The binder covers a surface of the ESX secretion-associated protein EspG where several helices lie beside the edge of a β-strand. Leucine, valine and aromatic side chains make up much of this surface, interspersed with acidic residues.

Target sequence: MTAPLFRLTDEELQLFGAAGDVDTPYLDRLGTAQRSVAVDVAYRALCAHGVALEAGEGLLMPDELVHLLQVRANPERSYRIEVCAEGARSLRHVYDAGGTTVCEDISNDGLHDFDVLPAGRSVQLVLAALTPELQSEPDGVSVRGRVVVSPWSTSEPAPWGRALATADVTVRAPGQAATTVCVVWGDSGTYVVSPAADLTAPDARGLCRMIAAHLGIEQAS

Starting minibinder, 63 residues: PSKKDPNRQVRYNRLPDGRILEMTKYKGGGYVLIRLIDEDDIDEDDADVPIVEYNEKFQYRND

Backbone model:
Amino acid sequence: MTAPLFRLTDEELQLFGAAGDVDTPYLDRLGTAQRSVAVDVAYRALCAHGVALEAGEGLLMPDELVHLLQVRANPERSYRIEVCAEGARSLRHVYDAGGTTVCEDISNDGLHDFDVLPAGRSVQLVLAALTPELQSEPDGVSVRGRVVVSPWSTSEPAPWGRALATADVTVRAPGQAATTVCVVWGDSGTYVVSPAADLTAPDARGLCRMIAAHLGIEQAS
Amino acid sequence: PSKKDPNRQVRYNRLPDGRILEMTKYKGGGYVLIRLIDEDDIDEDDADVPIVEYNEKFQYRND
Repeated sequence: MTAPLFRLTDEELQLFGAAGDVDTPYLDRLGTAQRSVAVDVAYRALCAHGVALEAGEGLLMPDELVHLLQVRANPERSYRIEVCAEGARSLRHVYDAGGTTVCEDISNDGLHDFDVLPAGRSVQLVLAALTPELQSEPDGVSVRGRVVVSPWSTSEPAPWGRALATADVTVRAPGQAATTVCVVWGDSGTYVVSPAADLTAPDARGLCRMIAAHLGIEQAS
Repeated sequence: PSKKDPNRQVRYNRLPDGRILEMTKYKGGGYVLIRLIDEDDIDEDDADVPIVEYNEKFQYRND
């Protein structure tokens, strides 16, 4: 396991910007008075875990972190991948801007793990987030790409049986409508749920490639 | 940038409790200095630098 370049809490991140909407699962659970206390805690915590250094009148922060936060706030393209499995939720954001890819993994406790990568890595990061530990055996994957299920509002049983895990992948860019695809890993098969046309893949690896193509994500060689 | 020092750039963010995070960057310094201050502590030379106001609630990213 590789350590992240930076690890920050929800409350530490709130210090650096009111612009943009980001996921803050711990901070969202706090009331107004508790958020005020969190400001003091966050400022001191930056020093305590080595993100910033005391420098007399304040704290010194690395330029690399400030740049990362600027890319996060103003991306040319961003991805949100939320995976839910029994009792667990994982959340990844990927941001592209100016030759830089920023990856942000967010825990339910409000810990944000950041990495910075060269341009062209966003597809790999999105697809990696979709490789759940609960994968069905590859030879058993039945891609029902023709299944465009905006509502399960009927009384008919879901073709995937019981859902063991789901993923929502959303792509956003300025001036474009957001695009979302849902993947369901069920005990009766894996399915892609999209308002678009049918998707078909021969195995799990092909499924990830098709999701990337459907979302308009260019595959890097 | 500061009126007194062309190599100094400063930015102010309002925090949920009403206090200010001051972020100062010095040209060529390789770091950003941050201080948690009250609005009354803003240097008079920087009084015309706007304060970015706190949004009431964070939301998912949008365009």

The binder's third strand pairs with the target strand, through backbone hydrogen bonds from binder Val32 and Ile34 to target Met61 and Leu59. Its other strands and loops reach the neighbouring helices. Every structure here is modelled, and every binding outcome is a prediction drawn from those models, with nothing measured. Each candidate is made from, and compared with, the working design, meaning the best variant so far. All substitutions are in the binder.

## Candidate 1: E53D/N55G

Both substitutions fall in the binder's C-terminal loop, where Glu53 has no lasting target contact and Asn55 only grazes target Ala18. Carrying E53D/N55G, the binder is predicted to be about unchanged in binding. Neither new residue holds a contact, so little seems to be gained or lost. The starting sequence remains the working design.

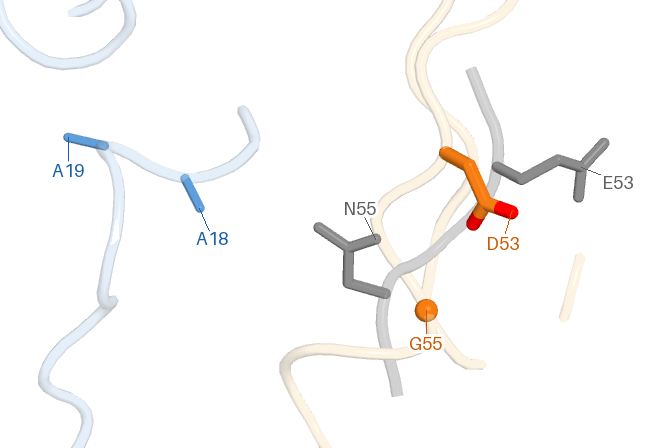
E53D/N55G near target Ala18 and Ala19, with old side chains in gray, new ones in orange and target residues in blue. Here and below, any dashes link polar atoms that lie close in one sampled model; a bond that most other predictions lack is treated as absent in the text.

## Candidate 2: R11K/F58L

Binder Arg11, in the first strand, does not engage the target, while loop residue Phe58 rests against target Gln14 and Leu27. The prediction flags R11K/F58L as possibly neutral for affinity. Neither Lys11 nor Leu58 makes a persistent contact, which suggests that the phenylalanine's packing contributes little in this pose. The pair is not kept.

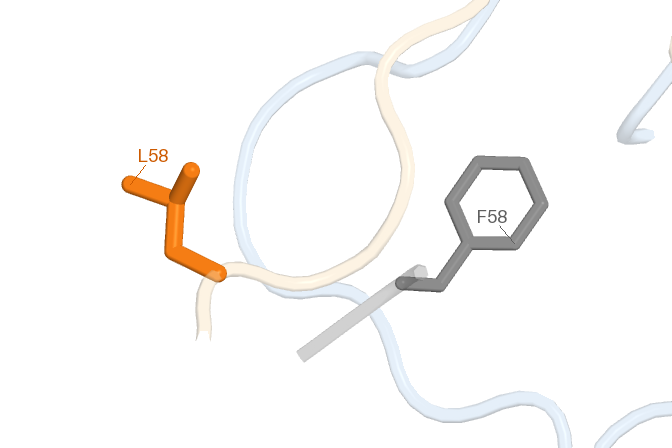
F58L, with the old binder laid onto the new pose and no target residue near enough to draw.

## Candidate 3: I34R/K57G

Binder Ile34, in the third strand, sits among target Phe16, Tyr43, Leu59 and Met61; loop residue Lys57 has no stable contact. If we introduce I34R/K57G, the expected result is looser binding. The candidate finds no reliable placement on the target and is dropped. A charge forced into a hydrophobic cluster is a plausible cause, although the two substitutions are not separated.

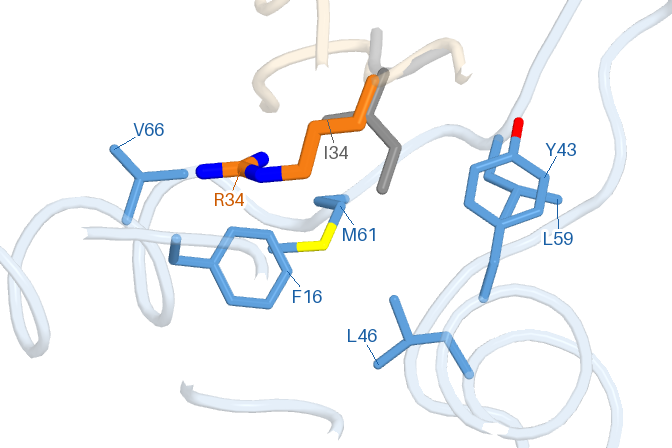
I34R laid onto the working design's pose, among target Phe16, Tyr43, Leu59 and Met61.

## Candidate 4: L15Y

Binder Leu15, in the first strand, touches Val39 and Leu15 of the target. The binder is changed by L15Y, and what follows for predicted binding is impairment. The modelled pose is too uncertain to assign new contacts. The aromatic ring may be too bulky for the space against the target helices, and leucine stays.

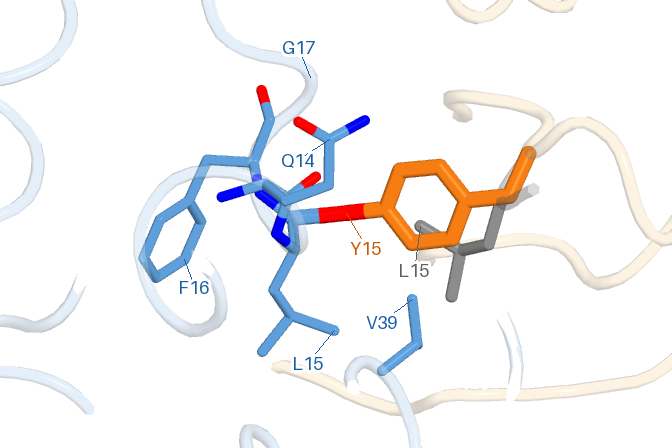
L15Y beside target Gln14, Leu15, Phe16 and Val39.

## Candidate 5: L15T/G30K

Binder Leu15, lying against target Leu15 and Val39, is now replaced together with Gly30, a loop residue that just brushes target Asp63. Carrying L15T/G30K, the binder is improved in predicted binding relative to the working design.

The pose shifts. Thr15 keeps the contact with target Val39, Lys30 forms a backbone-to-backbone hydrogen bond with target Asp63, and binder Lys25 also comes against that aspartate. A smaller residue at position 15 may let the sheet settle differently, and positive charge may suit the acidic neighbourhood, but neither substitution can be credited alone. Both enter the working design.

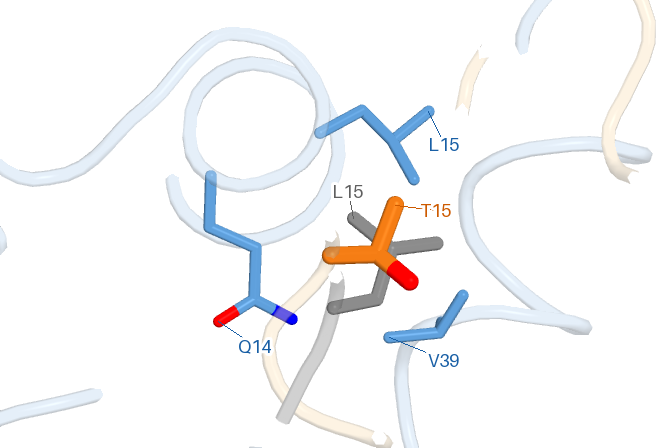
L15T beside target Gln14, Leu15 and Val39.

## Candidate 6: L36R

Binder Leu36, in the third strand, lies against target Val39 and Tyr43. The prediction flags L36R for a possible loss of affinity. Arg36 still touches Tyr43 and forms a salt bridge with target Asp40, but binder Arg19 loses its own bridge to that residue. Target Val39 loses its contacts with binder positions 15, 17 and 36, and binder Asp17 ends up near the like charge of Asp40. The arginine appears to trade one salt bridge for another at the cost of packing, and it is not kept.

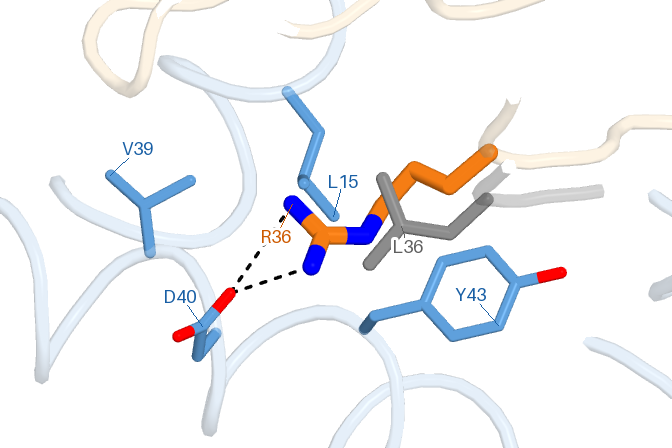
L36R with target Leu15, Val39, Asp40 and Tyr43.

## Candidate 7: T15M/E56Q

Binder Thr15 touches target Val39, whereas loop residue Glu56 has no regular partner. If we introduce T15M/E56Q, the model shows looser binding. Met15 reaches target Leu15 as well as Val39, but the pose moves and binder Asp17 loses Val39; Gln56 stays unengaged. Although not isolated here, the methionine fits the idea that larger residues at position 15 seat the binder less well. The working design stands.

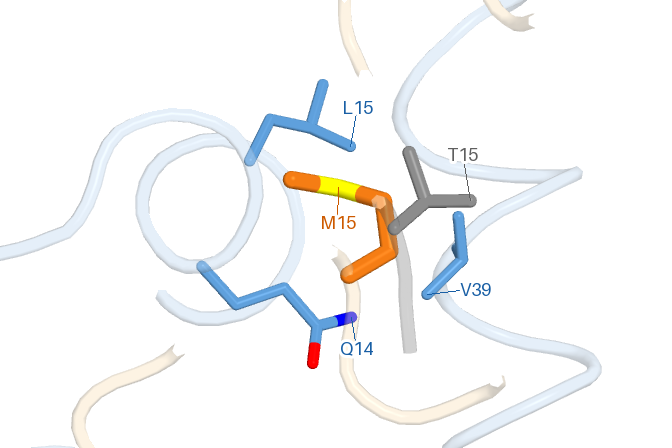
T15M beside target Gln14, Leu15 and Val39.

## Candidate 8: D17K

Binder Asp17, in the loop after the first strand, rests on target Ser36 and Val39. The binder is changed by D17K, and the computed consequence is impaired binding. Lys17 lies against target Asp40 instead, while the bridge from binder Arg19 to Asp40 disappears. Binder Thr15 and Pro16 also lose target Val39 and Gln14, respectively. As with L36R, a new positive charge near Asp40 seems to displace an existing arrangement. Asp17 is retained.

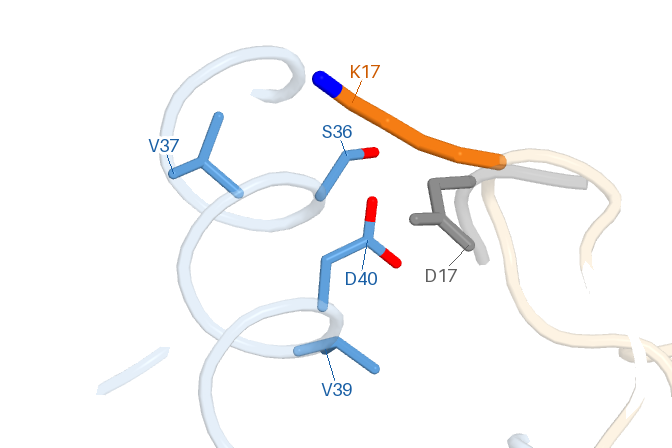
D17K with target Ser36, Val37, Val39 and Asp40.

## Candidate 9: N55G/F58P

In the working design, binder Asn55 has no lasting contact and Phe58 leans on target Ala73. Carrying N55G/F58P, the binder is predicted to bind more tightly.

Gly55 grazes target Ala18, and Pro58 fits against target Gly17 and Ala73, with a backbone hydrogen bond to Asn74. Binder Met23, Tyr54 and Lys57 gain contacts with target Val66, Gln14 and Asn74, respectively, although binder Thr15 and Leu21 give up some packing. Glycine allows unusual backbone angles and proline restricts them, so together they may shape the loop to the surface. Both are carried forward.

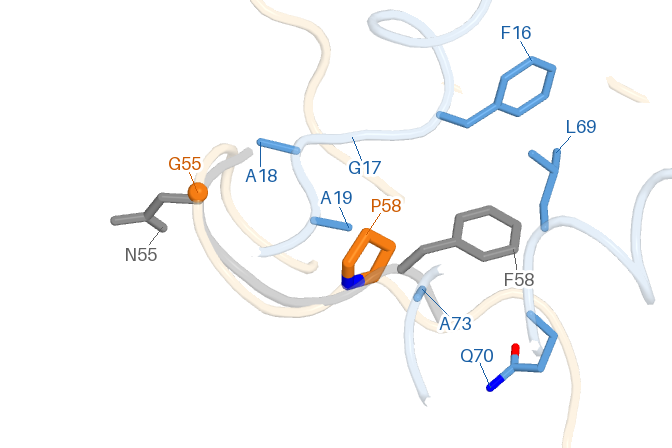
N55G/F58P near target Gly17, Ala18, Gln70 and Ala73.

## Candidate 10: Y54F

Binder Tyr54, in the same loop, hydrogen-bonds to target Gln14 and covers Gly17 and Ala18. Y54F is flagged as making little or no difference to predicted affinity. Phe54 loses the hydrogen bond but touches the same residues, and binder Tyr31 parts from target Leu53. The hydroxyl thus seems dispensable, perhaps because water can satisfy the glutamine equally well. The working design keeps tyrosine.

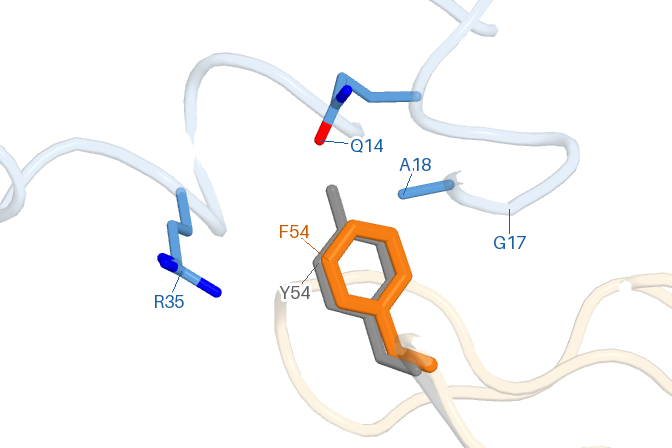
Y54F with target Gln14, Gly17 and Ala18.

## Candidate 11: I34E/Q59Y

Binder Ile34 occupies the cluster of target Phe16, Tyr43, Leu59 and Met61, and loop residue Gln59 hydrogen-bonds to target Gln70. If we introduce I34E/Q59Y, the predicted result is much looser binding. No dependable pose emerges, and the candidate is set aside. Burying a carboxylate among nonpolar side chains is costly, which would agree with the result for arginine at this position, though Tyr59 may also contribute.

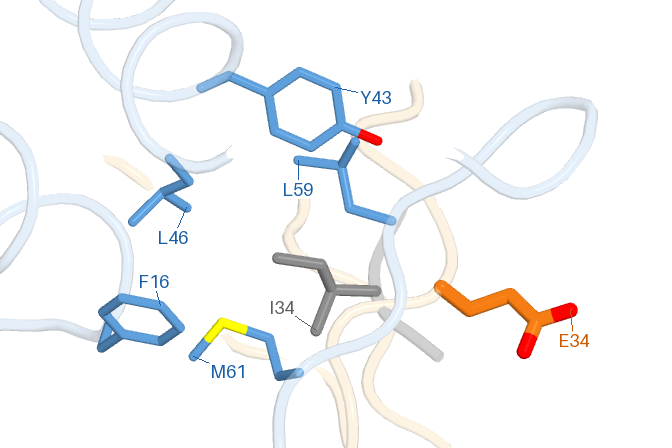
I34E laid onto the working design's pose, among target Phe16, Tyr43, Leu59 and Met61.

## Candidate 12: R61F

Binder Arg61, near the C terminus, lies against target Val66 and His67, hydrogen-bonding to His67 and, through its backbone, to Gln70. The binder is changed by R61F, and what follows for modelled binding is enhancement.

Phe61 keeps only the Val66 contact. Binder Tyr60 joins it there and binder Asn62 hydrogen-bonds to target Gln70, while binder Tyr31 loses some packing and Pro58 loses its bond to target Asn74. The gain belongs to this one substitution, probably because aromatic rings cover the nonpolar valine better than arginine does. Phe61 joins the working design.

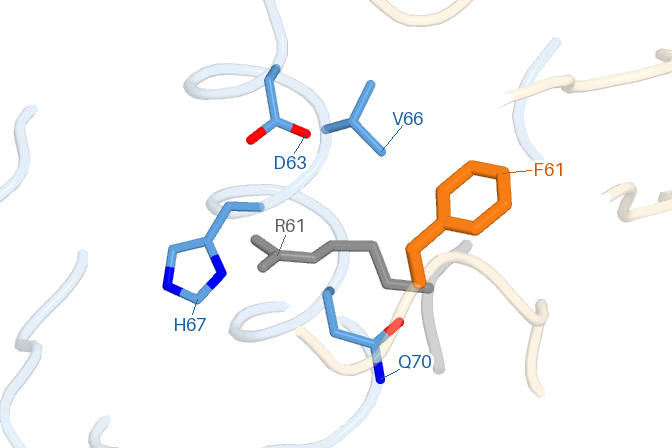
R61F with target Asp63, Val66, His67 and Gln70.

## Candidate 13: K30G/P58F

This pair restores two starting residues. Binder Lys30 bonds to the backbone of target Asp63, and Pro58 sits against target Gly17, Ala18 and Ala73. Carrying K30G/P58F, the binder is greatly impaired in predicted binding.

Gly30 keeps the backbone bond, which therefore does not require lysine. Phe58 makes a backbone hydrogen bond to target Asn74 but lacks the proline's packing, and binder Met23, Lys57 and Asn62 all lose contacts. A poorly seated C-terminal loop is a likely explanation, although removing the lysine's charge may matter too. Neither reversion is kept.

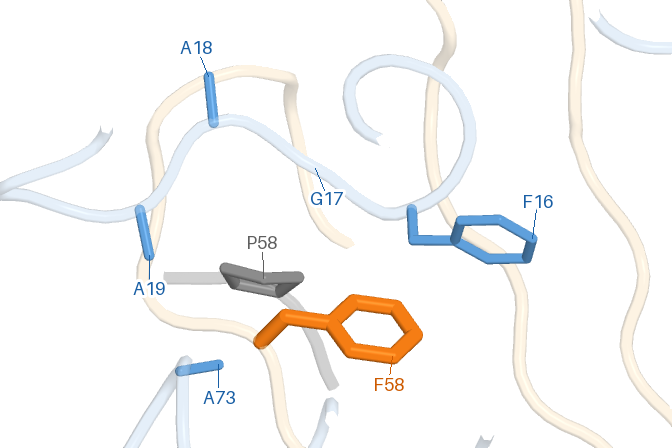
P58F near target Gly17, Ala18 and Ala73.

## Candidate 14: L21P/L33F

Binder Leu21, in the second strand, contacts target Leu15 and Phe16; Leu33, in the third, contacts target Gly58 and Leu60. The prediction flags L21P/L33F for a large loss of affinity. The binder can no longer be placed with any certainty. Proline lacks the amide hydrogen used in strand pairing and may disrupt the sheet, but crowding by Phe33 cannot be excluded. Both leucines stay.

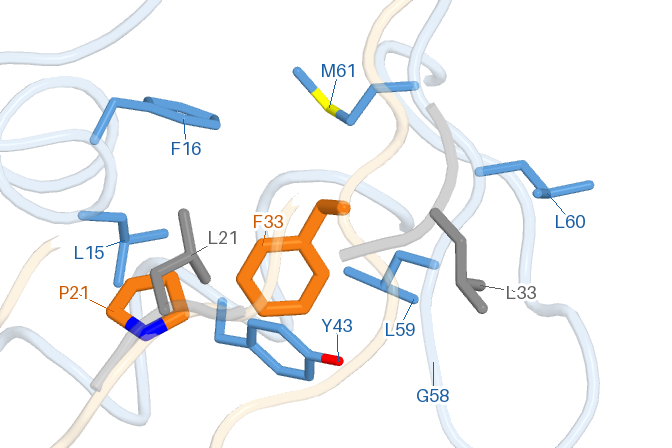
L21P/L33F laid onto the working design's pose, with target Leu15, Phe16, Gly58 and Leu60.

## Candidate 15: V32Y/K57T

Binder Val32 pairs with the backbone of target Met61 and touches Val66, while binder Lys57 rests on target Asn74. If we introduce V32Y/K57T, the model gives far looser binding. Tyr32 preserves the valine's contacts and extends to target Asp63, and Thr57 meets target Ala73. Asp63 loses its salt bridge with binder Lys25 and its backbone bond with Lys30, and binder Leu33 leaves target Leu60. The ring may crowd the end of the strand pairing, with the threonine's share unresolved. The pair is discarded.

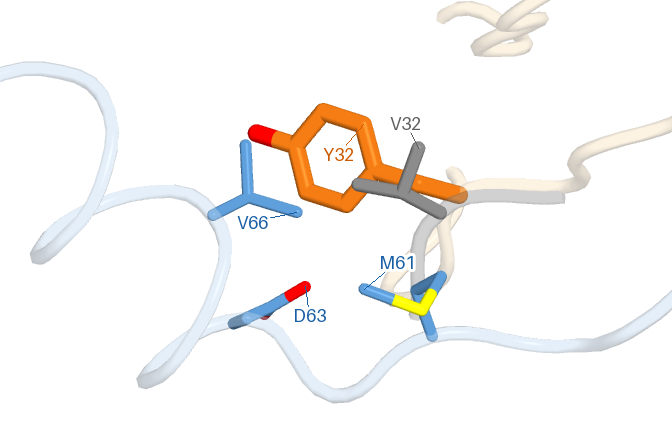
V32Y with target Met61, Asp63 and Val66.

## Candidate 16: K30M/V32W

Binder Lys30 and Val32 bond to the backbones of target Asp63 and Met61, and the valine also touches target Val66. The binder is changed by K30M/V32W, and predicted binding weakens. Both backbone bonds survive, and Trp32 keeps Val66 while adding packing and a hydrogen bond to Asp63. The binder's sheet gains other contacts, but its loop residues Tyr54 and Pro58 lose target Gly17, and Lys57 loses target Asn74. Bulk at position 32 may unsettle the loop, or the lysine may be missed. The working design is unaltered.

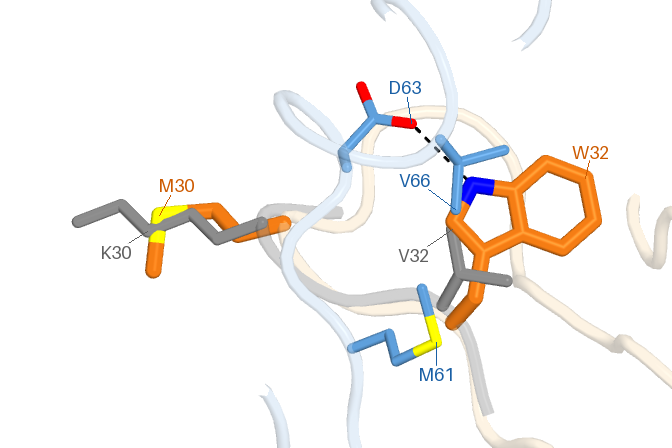
K30M/V32W with target Met61, Asp63 and Val66.

## Candidate 17: N13V/D17Q

Binder Asn13, in the first strand, only skims target Phe16, and Asp17 rests on target Ser36 and Val39. Carrying N13V/D17Q, the binder is predicted to bind far more weakly than the working design. Val13 lightly touches target Phe16 and Gly17, and Gln17 keeps the aspartate's partners. Farther away, binder Leu36, Pro58 and Tyr60 lose packing against target Val39, Gly17 and Phe16, respectively, while binder Tyr31 gains target Pro62. The local contacts do not explain so large an effect, and neither substitution is adopted.

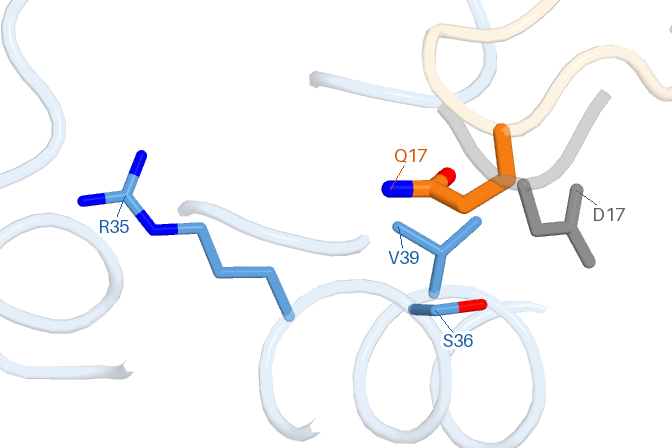
D17Q with target Arg35, Ser36 and Val39.

## What the predictions favor

The best design overall is candidate 12, which carries L15T/G30K/N55G/F58P/R61F. Its interface is modelled with confidence, and its predicted binding is far better than that of the starting design.

Final sequence: PSKKDPNRQVRYNRTPDGRILEMTKYKGGKYVLIRLIDEDDIDEDDADVPIVEYGEKPQYFND

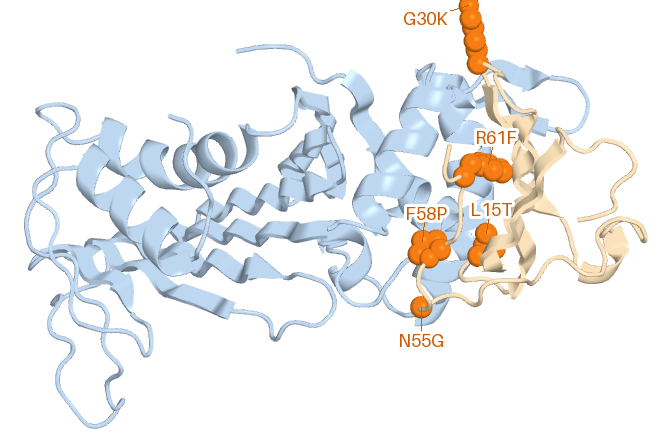
The whole final complex, with the target in pale blue, the binder in pale orange and the side chains that differ from the start as orange spheres.

The predictions favor a binder strand paired with target Leu59 and Met61, with aliphatic side chains along it: a compact Val32, Ile34 in the cluster around target Phe16 and Tyr43, and Leu36 against target Val39. Binder Leu21 and Leu33 extend this nonpolar face, and a small residue such as threonine appears to suit position 15. Around it, binder Arg19, Lys25 and Arg35 form salt bridges with target Asp40, Asp63 and Glu57. Binder Asp17 and Lys30 are worth keeping, although the lysine is only ever varied alongside another residue.

In the C-terminal loop, the models favor Gly55 with Pro58, accept either tyrosine or phenylalanine at position 54, and prefer phenylalanine to arginine at position 61, over target Val66. They disfavor added positive charge at positions 17 and 36, near target Asp40, and bulk at position 15. On the less direct evidence of paired substitutions, they also argue against charge at position 34, large aromatic rings at position 32 and proline in the second strand.